# Shaping a Minibinder Against dCMP Deaminase

The target is dCMP deaminase from Verrucomicrobiales: MSSEATSALTAARLTIPEYAMALAHVASLRSEDPFRKVGAVAIDFDNRVIGTAYNGLAPGYNATPDFWADRDARRKYMLHAEVNLCSLFTRGNVKLVACTTKPCTSCMQMLCAYGVKEVYFRDDYPESEADAIAARYGIPLMQLAGYPQVIPAVQSAAAS

The starting design is a helical minibinder of 84 residues: QSEIERKVESIIAEIQRAVERLEANPNATPEDRELAAMGKIYIQEGRDQLEEAEQGKPSAEVDLKQDYKASQEMLAKLQAANAQ

Here is the predicted structure of the unmutated complex.
Amino acid sequence: MSSEATSALTAARLTIPEYAMALAHVASLRSEDPFRKVGAVAIDFDNRVIGTAYNGLAPGYNATPDFWADRDARRKYMLHAEVNLCSLFTRGNVKLVACTTKPCTSCMQMLCAYGVKEVYFRDDYPESEADAIAARYGIPLMQLAGYPQVIPAVQSAAAS
Amino acid sequence: QSEIERKVESIIAEIQRAVERLEANPNATPEDRELAAMGKIYIQEGRDQLEEAEQGKPSAEVDLKQDYKASQEMLAKLQAANAQ
């Protein structure tokens, strides 16, 4: 059996962090931001999905083309996926958060305040101070690069 | 100049040509005019991100990859409108 076929069969069952990251990716596709789509997912201690969120404007607000042309307005009014996710939290009930992008400095502070036990990200954000904040509070901040690039096992099973 | 920078430069040029073709069409609908206007916004965003990459922004590679994907979707819409 080639290592490729073995990897596809193994990857067919996602770990909980991989599962959460795949859901976060799907959530990001709902974002109305045409330039930067970010998704986030929270998992409880029973490994159930608490909820999903994506970056966007507050409920009831619709963007116009002029808004998308205005980088200062986007920076000011677009809510981060993690911010939108926190409306679904109860402090102390969140086992892990998966974000498609490393949390910004302020979002990492917020996750710490809610007592999130571990954080996963896909895409790095080097300007963020999240690594220092996570280290300070003893919260694992780990990268899961490349999800959802998992190849479905059905295609590989045809070769076995 | 990185591969992703070259891709973004290339797709901006393709979007520009598609926008110009759509704007020149005397039968363009109001929806076509709005699409062309949005295409111009994508062009400017791509140029801004290329400038940030030149300035050494640490997230530049990630930002350019995301912009390239968004620009591919916009280009496809413009090409579909021009094919009518």
């Amino acid at each position: 059996m080639s290592s490729e076929a073995t990897s596809a069969l193994t990857a067919a069952r996602l770990t909980i962090p991989e599962y959460a990251m795949a859901l976060a990716h799907v959530a990001s596709l709902r974002s109305e931001d045409p330039f930067r789509k970010v998704g986030a997912v929270a998992i409880d201690f029973d490994n159930r999905v608490i909820g999903t969120a994506y970056n966007g404007l507050a409920p009831g607000y619709n963007a116009t083309p002029d808004f998308w042309a205005d980088r200062d307005a986007r920076r000011k009014y677009m809510l981060h996926a993690e911010v939108n996710l926190c409306s679904l939290f109860t402090r102390g009930n969140v086992k892990l958060v998966a974000c498609t992008t490393k949390p910004c400095t302020s979002c990492m502070q917020m996750l710490c305040a809610y007592g999130v036990k571990e954080v996963y990200f896909r895409d790095d954000y080097p300007e963020s101070e999240a690594d220092a904040i996570a280290a300070r509070y003893g919260i694992p901040l780990m990268q899961l690069a490349g999800y959802p690039q998992v190849i479905p096992a059905v295609q590989s099973a045809a070769a076995s | 100049q990185s591969e992703i920078e070259r891709k973004v430069e290339s797709i901006i040029a393709e979007i520009q040509r598609a926008v110009e073709r759509l704007e020149a069409n005397p039968n363009a609908t109001p929806e076509d005019r709005e699409l062309a206007a949005m295409g111009k916004i994508y062009i400017q965003e791509g140029r801004d991100q290329l400038e940030e990459a030149e300035q050494g922004k640490p997230s530049a590679e990630v930002d350019l990859k995301q912009d390239y994907k968004a620009s591919q979707e916009m280009l496809a819409k413009l090409q579909a409108a021009n094919a009518q």

The site on the target combines nonpolar and charged surfaces. Pro34 and Phe35 lie in a loop, while Pro65, Trp68 and Ala69 offer further nonpolar surface in a helical region. Arg36, Arg71 and Arg74 supply positive charge, and a loop running from Asp123 to Glu127 presents acidic side chains around Tyr125 and Pro126. The binder meets this site with its second helix, its third helix and the loop that connects them.

All structures here are computed rather than measured, as is every judgment that a mutation strengthens, weakens or maintains binding. Each candidate is made from the best design so far, called the baseline, and replaces it only by coming out ahead.

## The second helix and its surroundings

The first candidate changes binder Ile41 to Val. In the second helix, the isoleucine rests against target Phe35, Pro65 and Ala69. The candidate comes out ahead in the prediction and becomes the baseline. Valine keeps those partners and adds target Trp68, while binder Ala37 now meets target Pro65. Valine is branched like isoleucine but one carbon smaller, which probably lets the helix settle more closely onto this nonpolar patch.

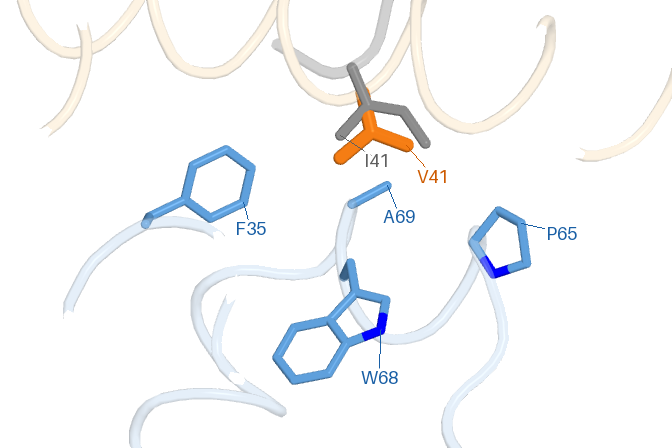
Binder Ile41 to Val, with the old side chain in gray, the new one in orange, and target Phe35, Pro65, Trp68 and Ala69 in blue. In every panel, a dashed line is a polar contact in that particular model; the description keeps to bonds found in a majority of the models.

Two turns along the helix, binder Asp48 lies against target Arg71. Mutating Asp48 to Glu leaves the prediction about level, so aspartate stays. The longer side chain forms a salt bridge with Arg71, and binder Gln44 gains a hydrogen bond to the backbone of target Ala69. The ion pair may only repay the cost of ordering a flexible side chain and displacing its water.

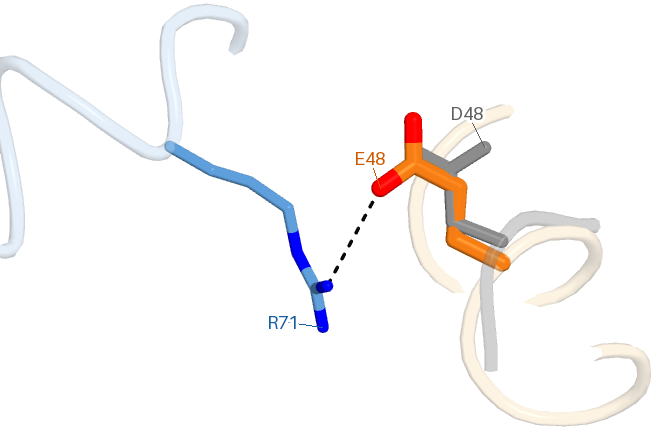
Binder Asp48 to Glu beside target Arg71.

Next comes binder Glu34 to Trp, early in the second helix, where the glutamate touches target Pro65. This candidate is neither ahead nor behind in the prediction and is set aside. Tryptophan covers target Thr64 as well as Pro65, but a large ring at the edge of the site may remain too exposed to contribute much.

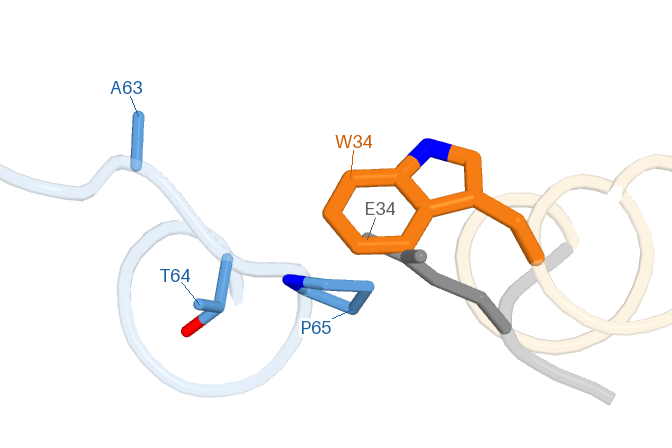
Binder Glu34 to Trp near target Ala63, Thr64 and Pro65.

Toward the other end of the helix, binder Glu52 forms a salt bridge with target Arg71. Changing Glu52 to Arg puts the candidate behind in the prediction, and glutamate is retained. The new arginine pairs with target Glu127 but also brings positive charge close to Arg71. Binder Ser59 gains contact with Glu127, while binder Ala37 leaves target Pro65. Turning an attraction to Arg71 into a repulsion likely outweighs the gains.

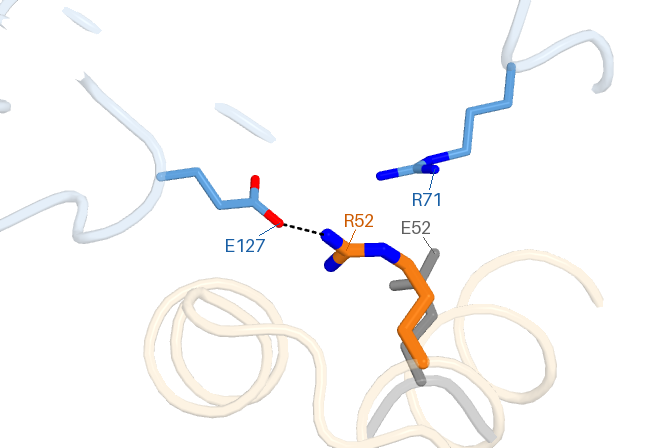
Binder Glu52 to Arg with target Arg71 and Glu127.

Binder Lys69 to Tyr alters a position on the neighboring third helix that has no lasting contact with the target. The prediction is essentially unchanged, and the baseline stands. Tyrosine finds no steady partner either, suggesting that this position lies outside the working interface.

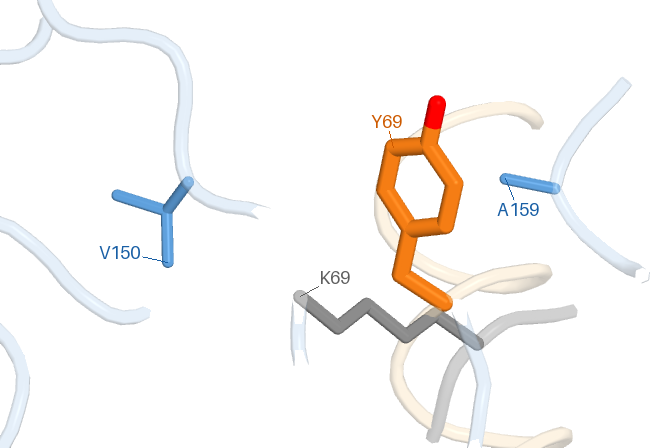
Binder Lys69 to Tyr, shown with target Val150 and Ala159.

Back on the second helix, the mutation is binder Gln49 to Thr. The glutamine only grazes target Arg71. Threonine comes out ahead in the prediction and is carried forward. It forms a hydrogen bond with Arg71, plausibly because its short side chain holds a hydroxyl group where the arginine can use it. Other adjustments may contribute: binder Glu45 gains a salt bridge to target Arg36, and binder Ser59 hydrogen bonds to target Tyr125 and lies against Glu127. Binder Ala37, however, loses contact with target Pro65.

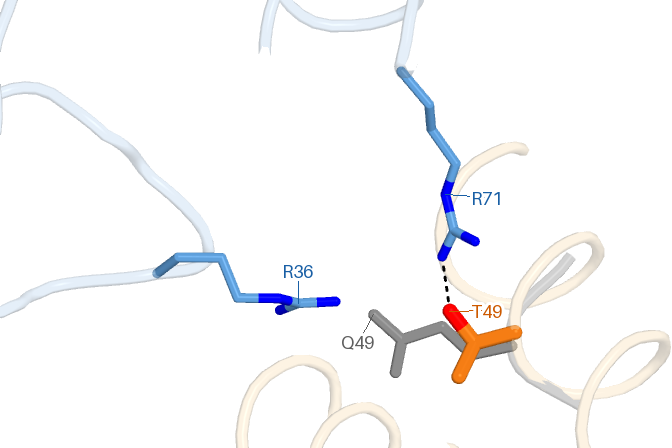
Binder Gln49 to Thr near target Arg36 and Arg71.

## Across the second and third helices

One candidate combines binder Val41 to Leu with Asp63 to Tyr. The valine sits among target Phe35, Pro65, Trp68 and Ala69. The aspartate, on the third helix, lies against target Arg36 in a salt bridge and hydrogen bonds to target Tyr125. Together the mutations come out behind in the prediction, and neither is kept.

Leucine touches only Ala69, and binder Met38 loses target Pro65 and Trp68. The new tyrosine rests on Arg36 without the aspartate's polar bonds, and binder Ser59 trades a hydrogen bond to Tyr125 for one from its backbone to target Glu127. Since both parts of the interface change, this comparison cannot divide the blame.

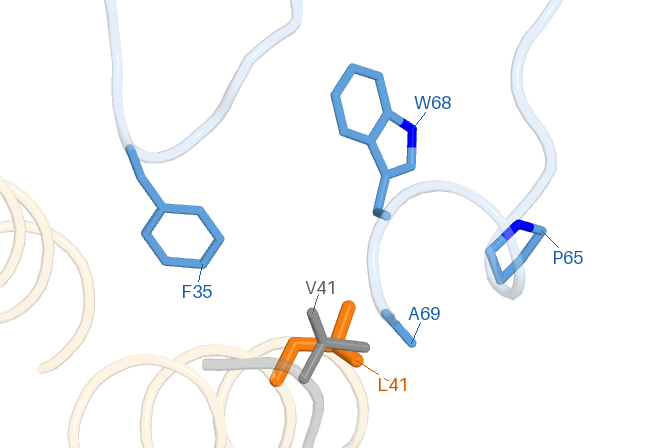
Binder Val41 to Leu among target Phe35, Pro65, Trp68 and Ala69.

At the start of the third helix, binder Ser59 touches and hydrogen bonds to target Tyr125 and Glu127. With Ser59 to Asn, the prediction is about even, so serine remains. Asparagine still touches both residues and bonds to the backbone of Glu127, but binder Val62 and Asp63 lose their contacts with Tyr125. This target loop appears to accept more than one arrangement of small polar groups.

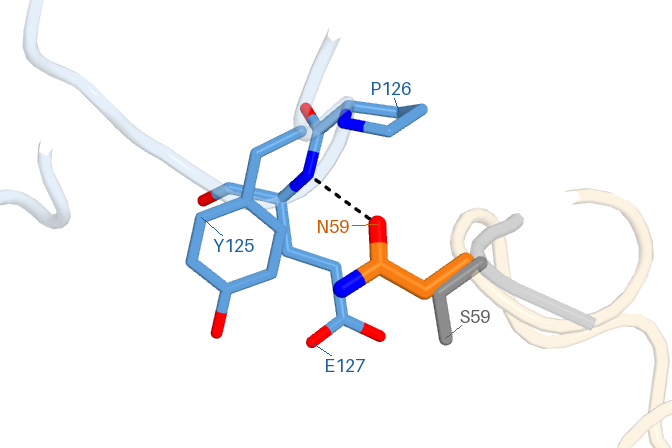
Binder Ser59 to Asn beside target Tyr125, Pro126 and Glu127.

The next candidate pairs binder Asp48 to Leu, on the second helix, with Val62 to Leu, on the third. The aspartate contacts target Arg71, and the valine contacts target Tyr125. In the prediction this pair comes out ahead, and both leucines enter the baseline.

Leu48 still lies along Arg71, while Leu62 now meets target Asp123. Binder Ala37 regains target Pro65, binder Gln44 bonds to the backbone of target Ala69, and binder Pro58 reaches target Pro126, although binder Ser59 gives up some of its contacts. Leucine can cover the nonpolar stem of a charged side chain, so better packing is a reasonable explanation, but neither mutation can be credited alone.

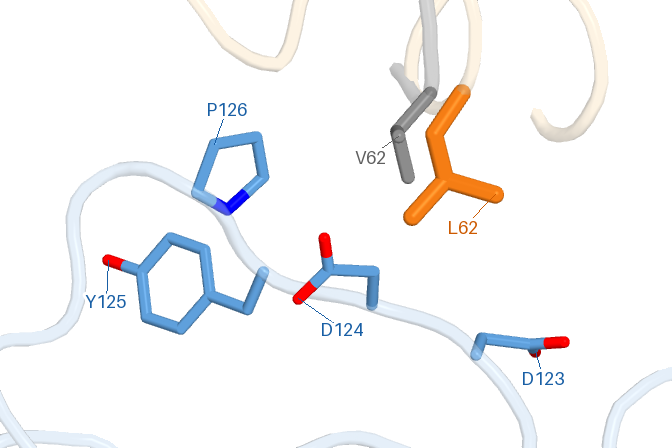
Binder Val62 to Leu beside target Asp123, Asp124, Tyr125 and Pro126.

## Facing the target's arginines

Binder Glu45, in the middle of the second helix, rests on target Phe35 and forms salt bridges with target Arg36, Arg71 and Arg74. The candidate carrying Glu45 to Leu falls far behind in the prediction and is discarded. No reliable bound arrangement emerges, so its new contacts cannot be described. The likely cause is that the clustered arginines lose a shared negative partner.

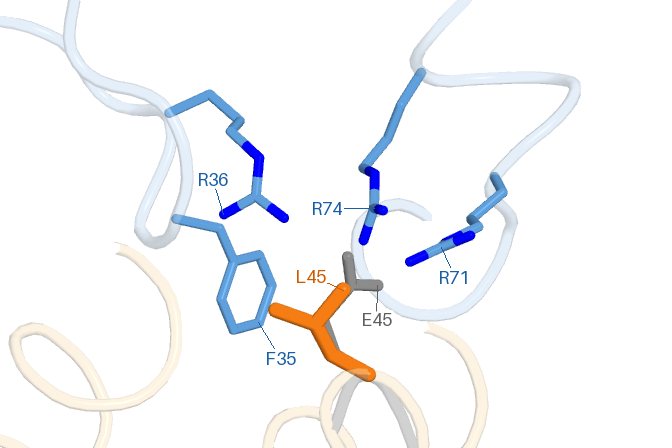
Binder Glu45 to Leu, superimposed on the baseline pose, with target Phe35, Arg36, Arg71 and Arg74.

Binder Glu45 to His places a polar ring at the same position, where the glutamate engages Phe35 and the arginines. It comes out behind in the prediction, leaving glutamate in place. Histidine keeps the contact with target Phe35 but makes no salt bridges, and binder Thr49 loses its hydrogen bond to target Arg71. Histidine is mostly uncharged at neutral pH, so both replacements point to a need for negative charge.

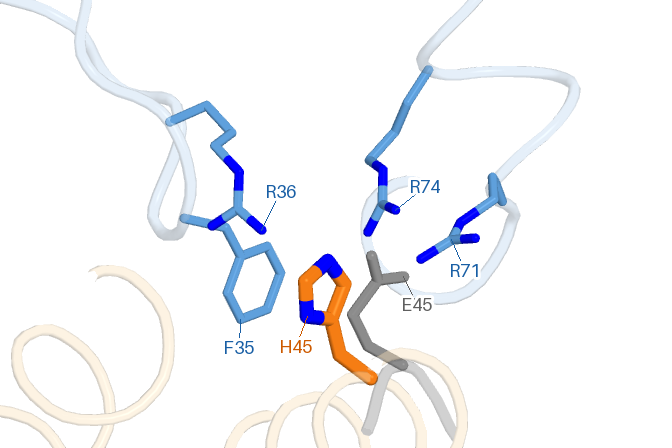
Binder Glu45 to His with target Phe35, Arg36, Arg71 and Arg74.

One turn away, binder Leu48 lies along target Arg71. Leu48 to Tyr roughly ties with the baseline in the prediction and is not adopted. Tyrosine rests on the same arginine, and its ring apparently serves about as well as an aliphatic side chain.

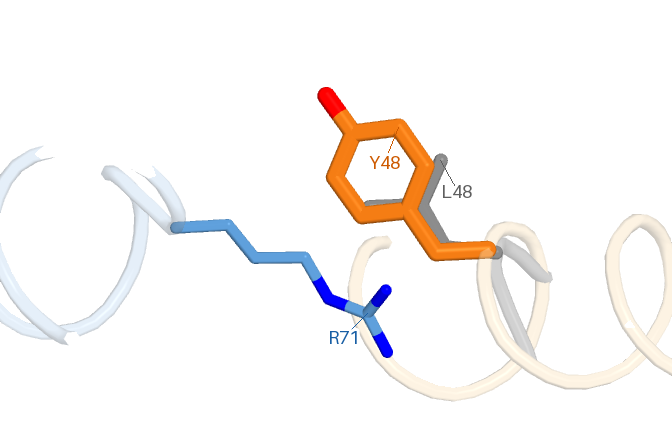
Binder Leu48 to Tyr against target Arg71.

## The connecting loop and its flanking helices

In the connecting loop, binder Lys57 makes only glancing contact with target Glu127. Changing Lys57 to Met leaves the candidate behind in the prediction, so lysine stays. Methionine is just as marginally engaged, and the contacts do not explain the difference. A lost long-range attraction to the acidic target loop is one possibility.

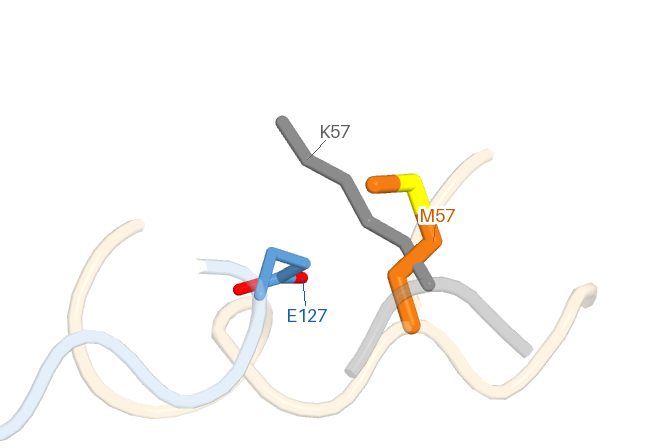
Binder Lys57 to Met near target Glu127.

Binder Tyr42 to Phe removes the hydroxyl from a second-helix ring that lies against target Pro34 and Phe35. The prediction hardly moves, and the baseline keeps tyrosine. Phenylalanine preserves both contacts, suggesting that the ring does most of the work. Binder Glu45 loses its bridge to target Arg36 and binder Ala70 leaves Phe35, with no evident net cost.

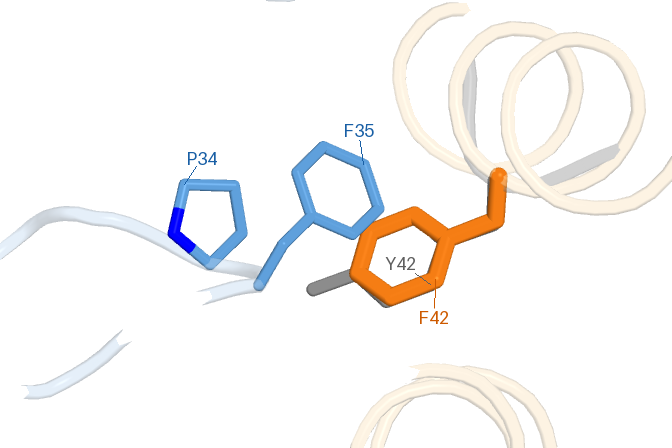
Binder Tyr42 to Phe against target Pro34 and Phe35.

Another candidate joins binder Leu48 to Arg with Pro58 to Tyr. The leucine contacts target Arg71, and the loop proline rests on target Pro126 and Glu127. This combination comes out far behind in the prediction and is dropped.

Arg48 forms a salt bridge with target Asp72 but presses its charge close to Arg71, while Tyr58 touches target Tyr125 and Glu127. The whole binder shifts: its Glu52 and Asp63 pair with target Arg75, and its Ala37 and Met38 lose their hold on the nonpolar patch. Charge repulsion, loss of the proline's rigidity, or both could be responsible.

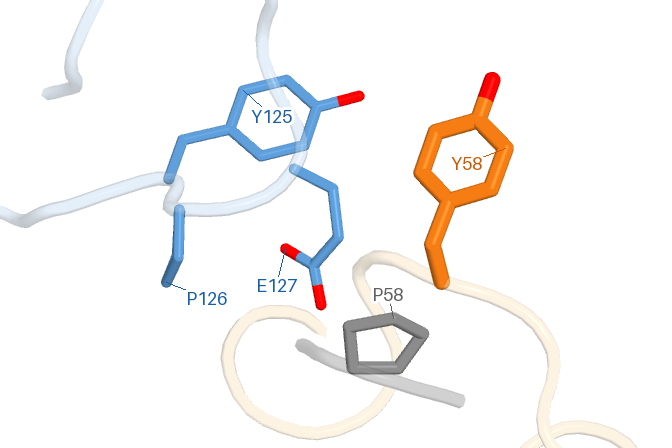
Binder Pro58 to Tyr beside target Tyr125, Pro126 and Glu127.

Binder Val41 to Leu now appears alone, replacing the valine that contacts target Phe35, Pro65, Trp68 and Ala69. The prediction places it far behind, and valine is retained. Leucine again touches only Ala69. Binder Ala37 loses Pro65 and binder Met38 loses both Pro65 and Trp68, while binder Glu52 gains a bridge to target Arg75. Leucine branches farther from the backbone than valine or isoleucine, and its shape probably props the helix away from the patch. It may therefore also account for the earlier setback with Asp63 to Tyr.

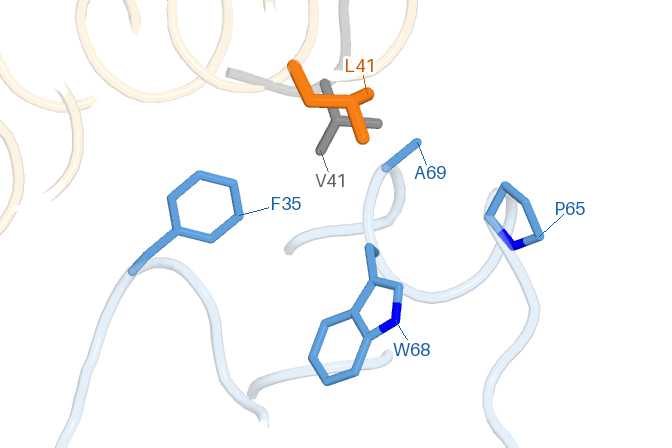
Binder Val41 to Leu with target Phe35, Pro65, Trp68 and Ala69.

On the third helix, binder Asp63 lies against target Arg36 and forms a salt bridge with it. Asp63 to Phe comes out ahead in the prediction and becomes the baseline. Phenylalanine gives up the salt bridge but stays against Arg36, and binder Ser59 regains contact with target Tyr125. An aromatic face can interact favorably with arginine, and the charge may be dispensable because binder Glu45 and Asp67 also pair with Arg36.

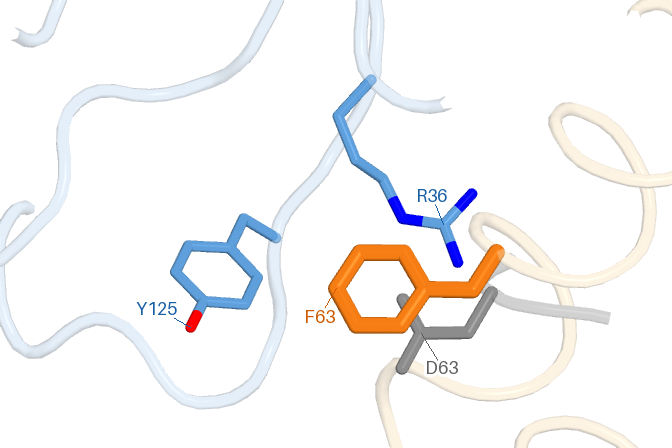
Binder Asp63 to Phe near target Arg36 and Tyr125.

## The interface as a whole

The best design overall is this last baseline: QSEIERKVESIIAEIQRAVERLEANPNATPEDRELAAMGKVYIQEGRLTLEEAEQGKPSAELFLKQDYKASQEMLAKLQAANAQ

It carries Ile41 to Val, Asp48 to Leu, Gln49 to Thr, Val62 to Leu and Asp63 to Phe. It comes out far ahead of the starting design in the prediction, and its interface is modelled with confidence.

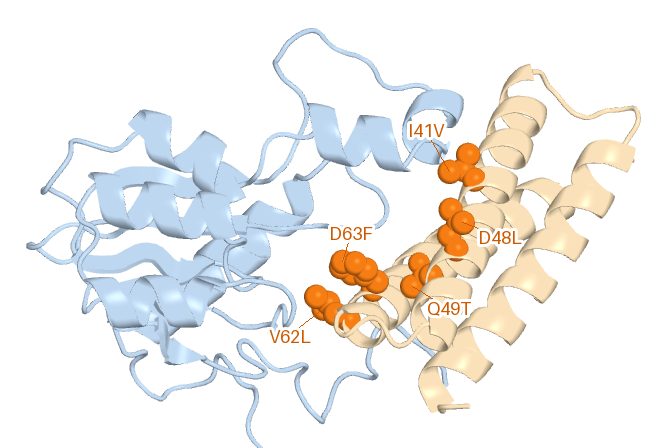
The final complex, with the target in pale blue, the binder in pale orange, and side chains that differ from the start as orange spheres.

Against the target's nonpolar patch, the predictions favor a close fit. Binder position 41 does best with compact valine, flanked by Met38 on target Pro65 and Trp68 and by an aromatic ring at position 42 on target Pro34 and Phe35.

Around the target's arginines, they favor glutamate at binder position 45 above all, with another at position 52 and a short hydrogen-bonding side chain, threonine, at position 49. Not every neighbor of an arginine needs to be acidic: leucine or tyrosine serves at binder position 48, and phenylalanine is preferred to aspartate at position 63, where binder Gln66 and Asp67 provide polar partners for target Arg36. Along the target's acidic loop, the favored binder has Lys57, Pro58, serine or asparagine at position 59, and Leu62, although positions 58 and 62 are only ever mutated alongside another.

The predictions argue against leucine at binder position 41, an uncharged side chain at position 45, methionine in place of Lys57, and positive charge close to target Arg71. They show no benefit from large aromatic side chains at the outlying binder positions 34 and 69.